The target was a PadR N-terminal domain-containing transcription regulator from Bacteroidota, possibly just one domain of the full protein. Its binding site spanned a helical surface and the neighboring strands.

Target sequence: MKKNALYKGTLQNIILKLLSTEVKMYGYQLTQRAKELTQGELEMTEGALYPILHKLEADGVIYSEIQKVNGRDRKYYLLTEKGKRQQKLHEAEMRSFIFNLNTIFSK

The starting design was an 84-residue minibinder: EIFEKYKKEVKDKNGKEHLVGLLVASPKVAYLSSSSKDYLKKMKKKLKKLGIKVNNSIFEWEPKADMIEFKMKPKDFEEVKKLI

The two are predicted to dock like this:
């Protein structure tokens, strides 16, 4: 099975959902949380992650803050108020999609 | 969307190898990653000499690698690769 191909169209929604569950998250944290929640199946690379984060920031959906942690600068991402609203709308659309797929595959 | 990704092993001045990653994230933005912060500092200077705007922060990508962000047009990709 092409594991990441099944997730490709949903990565932005997954990132927004993850950011909605915490006050802030940094890039590595996002990849590890997604992997954990999918039992290792979804392994986001920096090449998949950072283009999405950049687009979301450019669109005003997320913003970032630099914080020094253990002597290193860490770039945390947070939802804006616009981002919180968009995440809720996109999550509702995604839940409807998942319900419809479940209906199709239950037959 | 992912535009370009390039990885290369590079020797530092002490002869130790480390992995360098170049990621073009959009028509305007790229990232350079390395386990060597000194390498990233040198690359910031080289990029600035080419007139490329580089974000001031070197920030953590993962436990053993940091990253810099800079503005890059797709036409600059091959020239930036030569610096690596």
């Amino acid at each position: 099975m092409k594991k990441n191909a099944l997730y490709k169209g949903t990565l932005q929604n997954i990132i927004l959902k993850l950011l909605s569950t915490e006050v802030k998250m940094y890039g590595y944290q996002l990849t590890q949380r997604a992997k954990e929640l999918t039992q290792g199946e979804l392994e986001m690379t920096e090449g998949a992650l950072y283009p999405i984060l950049h687009k979301l920031e450019a669109d005003g959906v997320i913003y970032s803050e630099i914080q020094k942690v253990n002597g290193r600068d860490r770039k945390y991402y947070l939802l804006t108020e616009k981002g919180k609203r968009q995440q809720k709308l996109h999550e509702a659309e995604m839940r409807s999609f998942i319900f419809n797929l479940n209906t199709i595959f239950s037959k | 969307e992912i535009f370009e990704k390039y990885k290369k092993e590079v020797k530092d001045k002490n002869g130790k190898e480390h992995l360098v990653g170049l990621l073009v994230a959009s028509p305007k933005v790229a990232y350079l990653s390395s386990s060597s912060k000194d390498y990233l500092k040198k690359m910031k200077k080289k990029l600035k000499k080419l007139g490329i705007k580089v974000n001031n922060s070197i920030f953590e990508w993962e436990p053993k690698a940091d990253m810099i962000e800079f503005k890059m047009k797709p036409k600059d990709f091959e020239e930036v690769k030569k610096l690596i």

The target's helices supplied Tyr28, Glu46, Gly47, Tyr50, Pro51 and His54 to the site, its strands supplied Ile66, Arg72, Asp73, Arg74, Lys75 and Tyr77, and a loop added Tyr26. Each round introduced three mutations into the parent, the best binder so far. Every structure, gain and loss described here was computed rather than measured.

Round 1 changed Leu23 to Asn, Glu60 to Pro and Glu69 to Gln. Leu23 had rested on target Gly47, and Glu69 had paired with target Lys75. Glu60 had formed salt bridges with target Arg72 and Arg74 and a backbone hydrogen bond with Asp73. The mutations were predicted to impair binding severely, leaving no reliable pose. Proline lacks both a negative charge and a backbone amide hydrogen, so it may have disrupted the strand pairing.

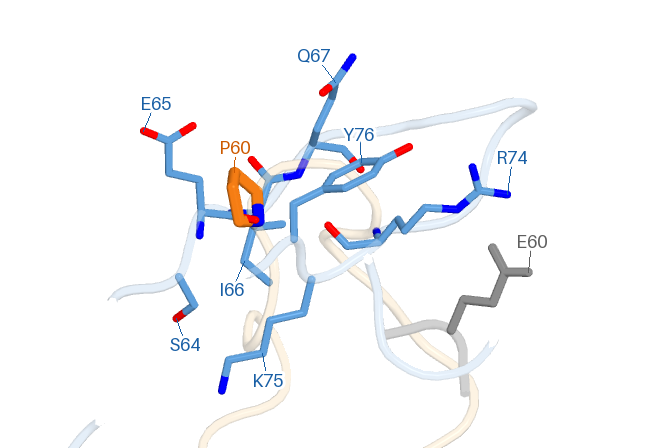
Glu60 to Pro, overlaid on the parent's pose, with the old side chain gray, the new one orange and target residues including Ile66, Arg74 and Lys75 blue. These views use one predicted model apiece and draw its polar contacts as dashes; some don't hold up in repeat predictions, and the text doesn't count them.

Round 2 tried Ile2 to Arg, Lys7 to His and Ala25 to Lys, at positions touching target Gly47, Glu46 and Pro51, respectively. The variant underperformed badly in silico and could not be placed confidently. Long, charged side chains may have fitted poorly against the target's glycine and proline.

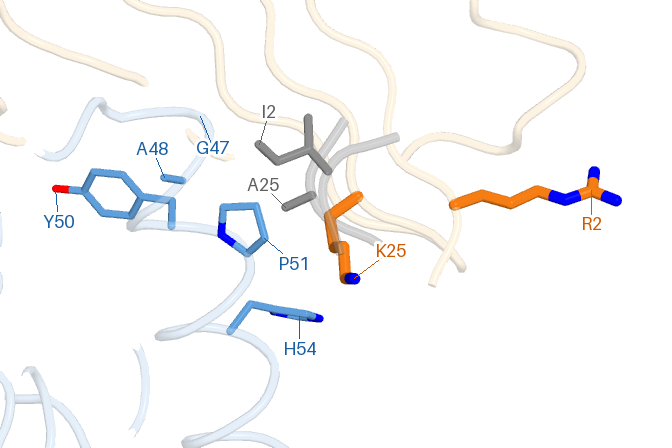
Ala25 to Lys and Ile2 to Arg, with target Gly47, Tyr50, Pro51 and His54.

Round 3 combined Ile2 to Thr, Glu62 to Asp and Glu69 to Phe. On the target, Ile2 had contacted Gly47, Glu62 had met Tyr28 and Arg72, and Glu69 had paired with Lys75. The set was expected to reduce affinity sharply. No dependable pose emerged, though removing the charge opposite target Lys75 plausibly contributed.

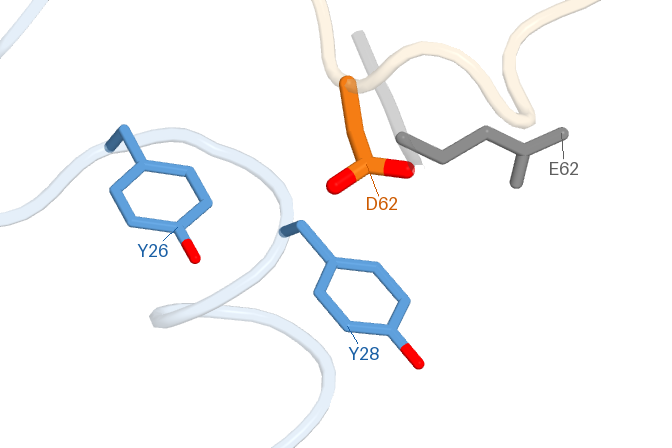
Glu62 to Asp, with target Tyr26 and Tyr28.

In round 4, Phe59 to Asn and Glu60 to Leu accompanied Lys64 to Arg. Phe59 had lain against target Asp73 and Lys75, Glu60 had bridged the two target arginines, and Lys64 had grazed target Arg72. The mutations were predicted to destabilize the complex greatly, and its geometry became uncertain. Losing packing and charge from one strand was a likely cause.

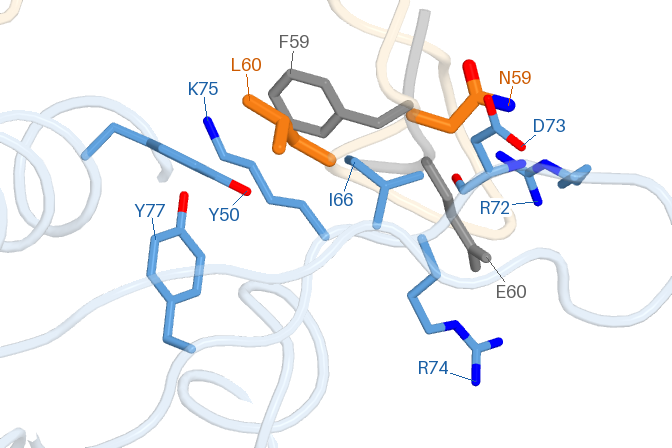
Glu60 to Leu and Phe59 to Asn, overlaid on the parent's pose near target Arg72 through Lys75.

Round 5 introduced Ile2 to Asn, Phe59 to Leu and Ala65 to Arg. Ile2 had touched target Gly47, Phe59 had covered target Asp73 and Lys75, and the Ala65 backbone had hydrogen-bonded to target Arg72. This variant outperformed the start in silico and became the parent. Leu59 kept the old contacts and added target Ile66, while binder Ser57 shifted from Ile66 to hydrogen-bond with target Asp73, suggesting a better fit along the strands. Arg65 kept the backbone bond, Asn2 made no lasting contact, and binder Lys7 lost its salt bridge.

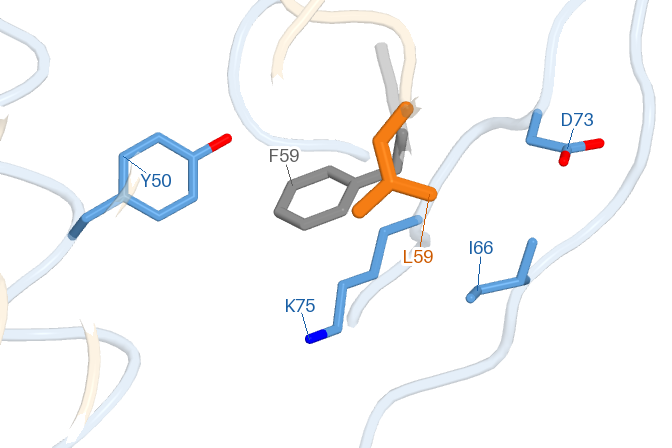
Phe59 to Leu, with target Ile66, Asp73 and Lys75.

Round 6 made Glu1 to Ser, Lys37 to Glu and Trp61 to Ser. Only Trp61 had steadily engaged the target, at Glu46 and Tyr50. The combination was predicted to improve binding and was carried forward. Ser61 merely brushed the target, while binder Leu23 now reached target Tyr50. Removing the bulky ring may have let nearby residues settle, although the two charge changes could also have mattered.

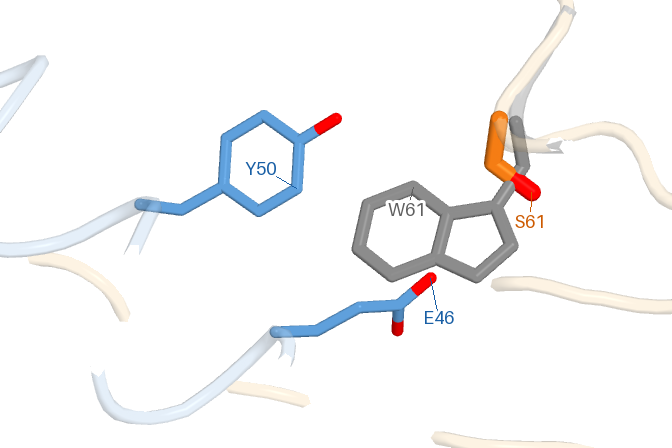
Trp61 to Ser, with target Glu46 and Tyr50.

Round 7 brought Lys28 to Asp, Asn55 to Gly and Glu62 to Ala. The first two lay in loops without steady target contact, whereas Glu62 had leaned on target Tyr28 and bonded through its backbone to target Arg72. The mutations were expected to enhance affinity, and all were kept. Ala62 preserved both contacts, so the acid appeared dispensable, and binder Glu60 regained packing against target Arg74 that round 6 had cost.

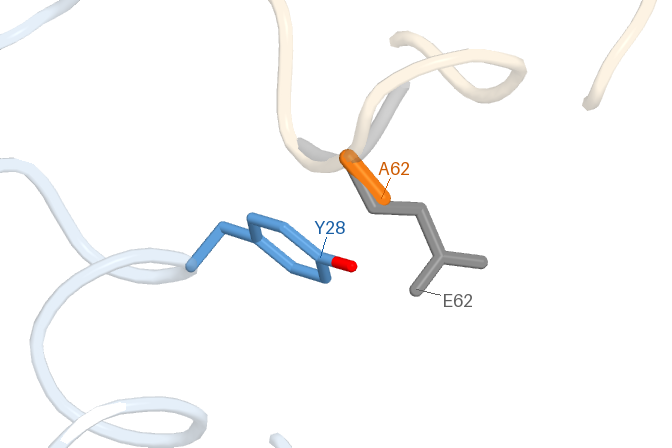
Glu62 to Ala, with target Tyr28.

Round 8 tested Leu23 to Lys, Ile58 to Val and Lys64 to Val. Leu23 had nestled against target Glu46, Gly47 and Tyr50, while the other two had skimmed target Asp73 and Arg72, respectively. The changes were predicted to impair binding severely, with no trustworthy pose. Position 23 may have needed a nonpolar side chain, consistent with round 1.

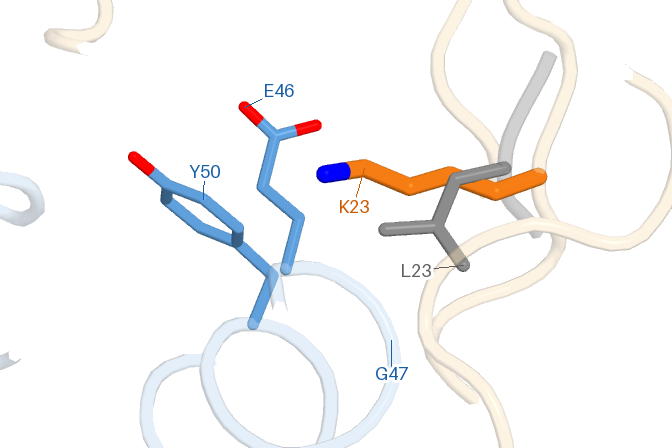
Leu23 to Lys, overlaid on the parent's pose near target Glu46, Gly47 and Tyr50.

Round 9 changed Ser33 to Tyr, Glu37 to Lys and Arg65 to Gly. Ser33 had grazed target Glu46, Glu37 had no steady partner, and the Arg65 backbone had bonded to target Arg72. The variant underperformed the parent in silico. Gly65 retained that bond, but Tyr33 found no stable contact and binder Glu60 stopped packing against target Arg74. Flexible glycine may have loosened the region.

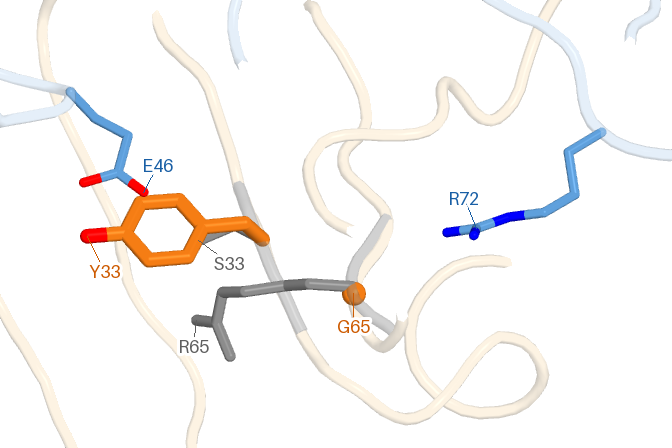
Arg65 to Gly and Ser33 to Tyr, with target Glu46 and Arg72.

Round 10 combined Val29 to Thr, Ser61 to Phe and Arg65 to Trp. Val29 had contacted target His54, Ser61 had brushed target Tyr28 and Glu46, and Arg65 had bonded to target Arg72. The set was predicted to destabilize the complex. Thr29 still met His54 and both new rings engaged target Glu46, but the backbone bond at binder position 65 disappeared and binder Glu60 lost its hydrogen bond to target Tyr26. The extra packing apparently did not repay those losses.

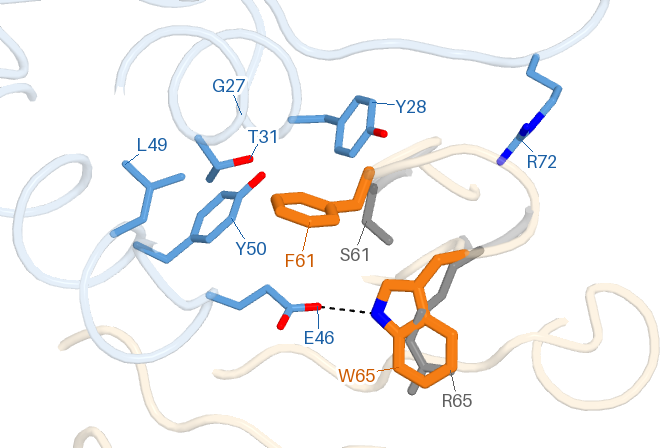
Ser61 to Phe and Arg65 to Trp, with target Gly27, Glu46, Tyr50 and Arg72.

Round 11 tried Asp28 to Lys, Ser33 to Tyr and Ile58 to Val. Asp28 had no steady partner, and the others had only lightly touched target Glu46 and Asp73, respectively. The mutations were expected to reduce affinity greatly. No reliable pose remained, a result those sparse contacts did not explain.

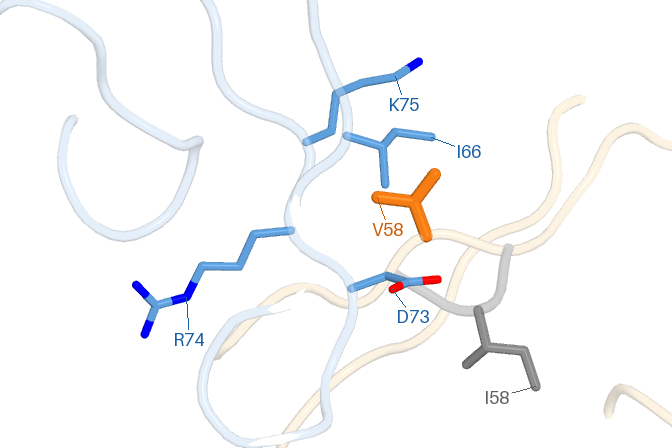
Ile58 to Val, overlaid on the parent's pose near target Ile66 and Asp73.

Round 12 made Arg65 to Ser, Asp66 to Gln and Met67 to Phe. The first two had held target Arg72 by a backbone bond and a salt bridge, and Met67 had rested on target Tyr50. The variant underperformed by a wide margin in silico. Both links to Arg72 vanished, and a new salt bridge from binder Glu37 apparently could not compensate. Phe67 still met Tyr50, but binder Leu23 and Ala25 no longer did, perhaps through crowding.

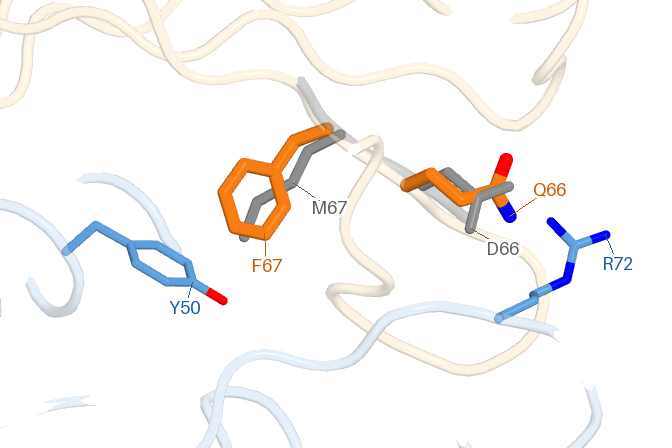
Met67 to Phe and Asp66 to Gln, with target Tyr50 and Arg72.

Round 13 introduced Val29 to Leu, Glu60 to Ala and Met67 to Tyr. Val29 had touched target His54, Met67 target Tyr50, and Glu60 target Tyr26 and Arg72 through Arg74. The changes were predicted to impair binding. Leu29 kept its contact, but Tyr67 only skimmed the surface. Ala60 preserved the backbone pairing while losing both salt bridges and the Tyr26 bond, which suggested that the acidic side chain itself mattered.

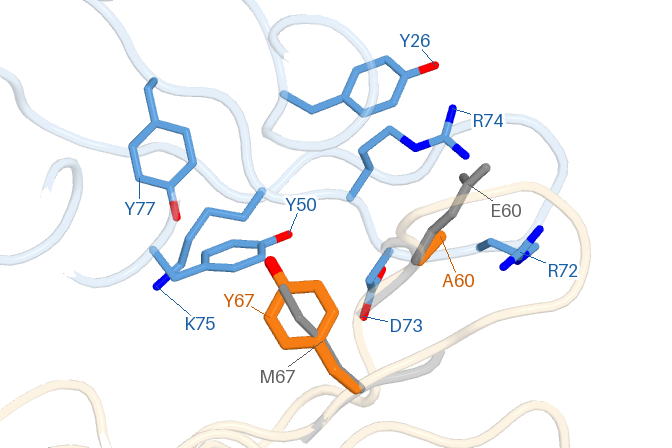
Glu60 to Ala and Met67 to Tyr, with target Tyr26, Tyr50, Arg72 and Arg74.

Round 14 tested Val24 to Gln, Ser33 to Phe and Lys64 to Asp, at positions that had just grazed target Pro51, Glu46 and Arg72, respectively. The mutations were predicted to stabilize the complex, and the variant became the parent. Gln24 and Asp64 made no steady contact. Phe33 packed against target Glu46 and Tyr50 in place of binder Leu23, and binder Arg65 gained a salt bridge to Glu46; both plausibly helped. Tyr33 had fared differently, perhaps because of its hydroxyl or its companion mutations.

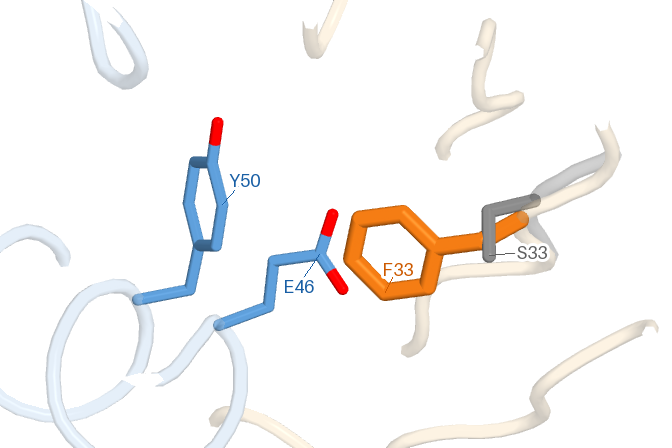
Ser33 to Phe, with target Glu46 and Tyr50.

Round 15 changed Val10 to Lys, Ala62 to Pro and Arg65 to Gly. Val10 had no steady partner, Ala62 had touched target Tyr28, Arg65 had paired with target Glu46, and the latter two had backbone bonds to target Arg72. The set was expected to reduce affinity sharply. Pro62 packed against target Tyr26 and Tyr28, but both backbone bonds were lost, as were the salt bridges from binder position 65 to Glu46 and from binder Glu60 to Arg72. Proline and glycine probably reshaped the backbone there.

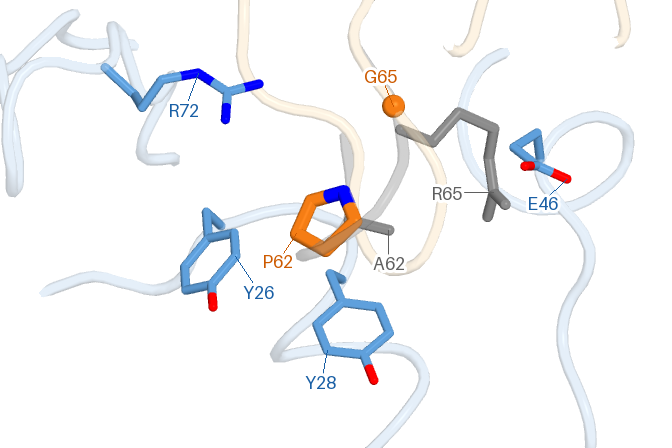
Ala62 to Pro and Arg65 to Gly, with target Tyr26, Tyr28, Glu46 and Arg72.

Round 16 combined Ala25 to Trp, Ser26 to His and Arg65 to Tyr. Ala25 had contacted target Tyr50 and His54, Ser26 target His54, and Arg65 target Glu46 and Arg72. The variant underperformed heavily in silico. Trp25 lay on target Pro51 and His54, while His26 and binder Tyr31 lost hold of His54, possibly displaced by the added bulk. Tyr65 kept the backbone bond but could not form the salt bridge.

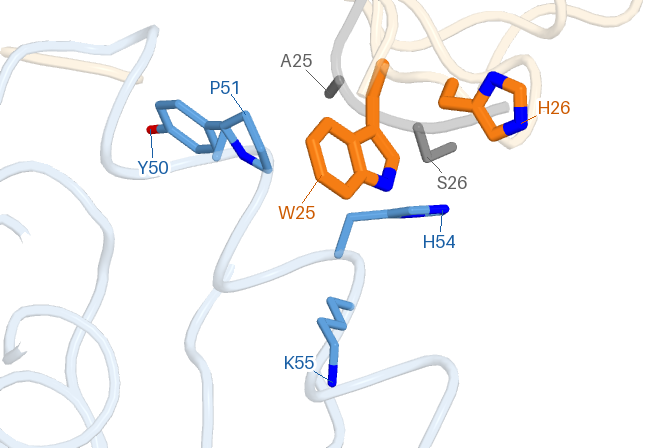
Ala25 to Trp and Ser26 to His, with target Tyr50, Pro51 and His54.

The best design was the round 14 variant, which carried the mutations of rounds 5, 6, 7 and 14 and far outperformed the start in silico, with a confidently modelled interface.

Final sequence: SNFEKYKKEVKDKNGKEHLVGLLQASPDVAYLFSSSEDYLKKMKKKLKKLGIKVGNSILESAPDRDMIEFKMKPKDFEEVKKLI

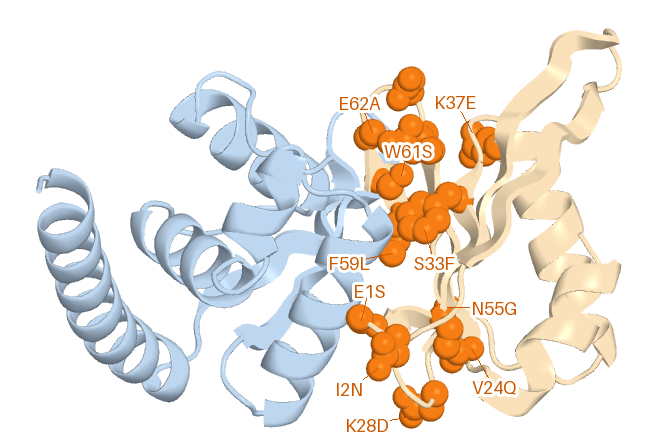
The final complex, with the target pale blue, the binder pale orange and side chains that differ from the start as orange spheres.

Because mutations always came in groups, preferences at single positions remained inferences. Along the target's strands, the predictions favored binder Glu60, pairing its backbone with target Asp73 and engaging Tyr26, Arg72 and Arg74. They also favored acids at binder positions 66 and 69, facing target Arg72 and Lys75, and hydrophobic Leu59 against target Ile66. The backbones of binder Ala62, Pro63 and Arg65 held target Arg72, while the Arg65 side chain reached target Glu46.

On the helical surface, the predictions favored nonpolar binder Leu23 over target Gly47, and binder Tyr31, Phe33 and Met67 around target Tyr50. Compact residues suited binder positions 25, 26 and 29 near target His54, as did a small one at position 61. They disfavored variants that removed the binder's salt-bridging acids, replaced Arg65, made position 23 polar, put proline at 60 or 62, or added bulk at 25, 61 or 67.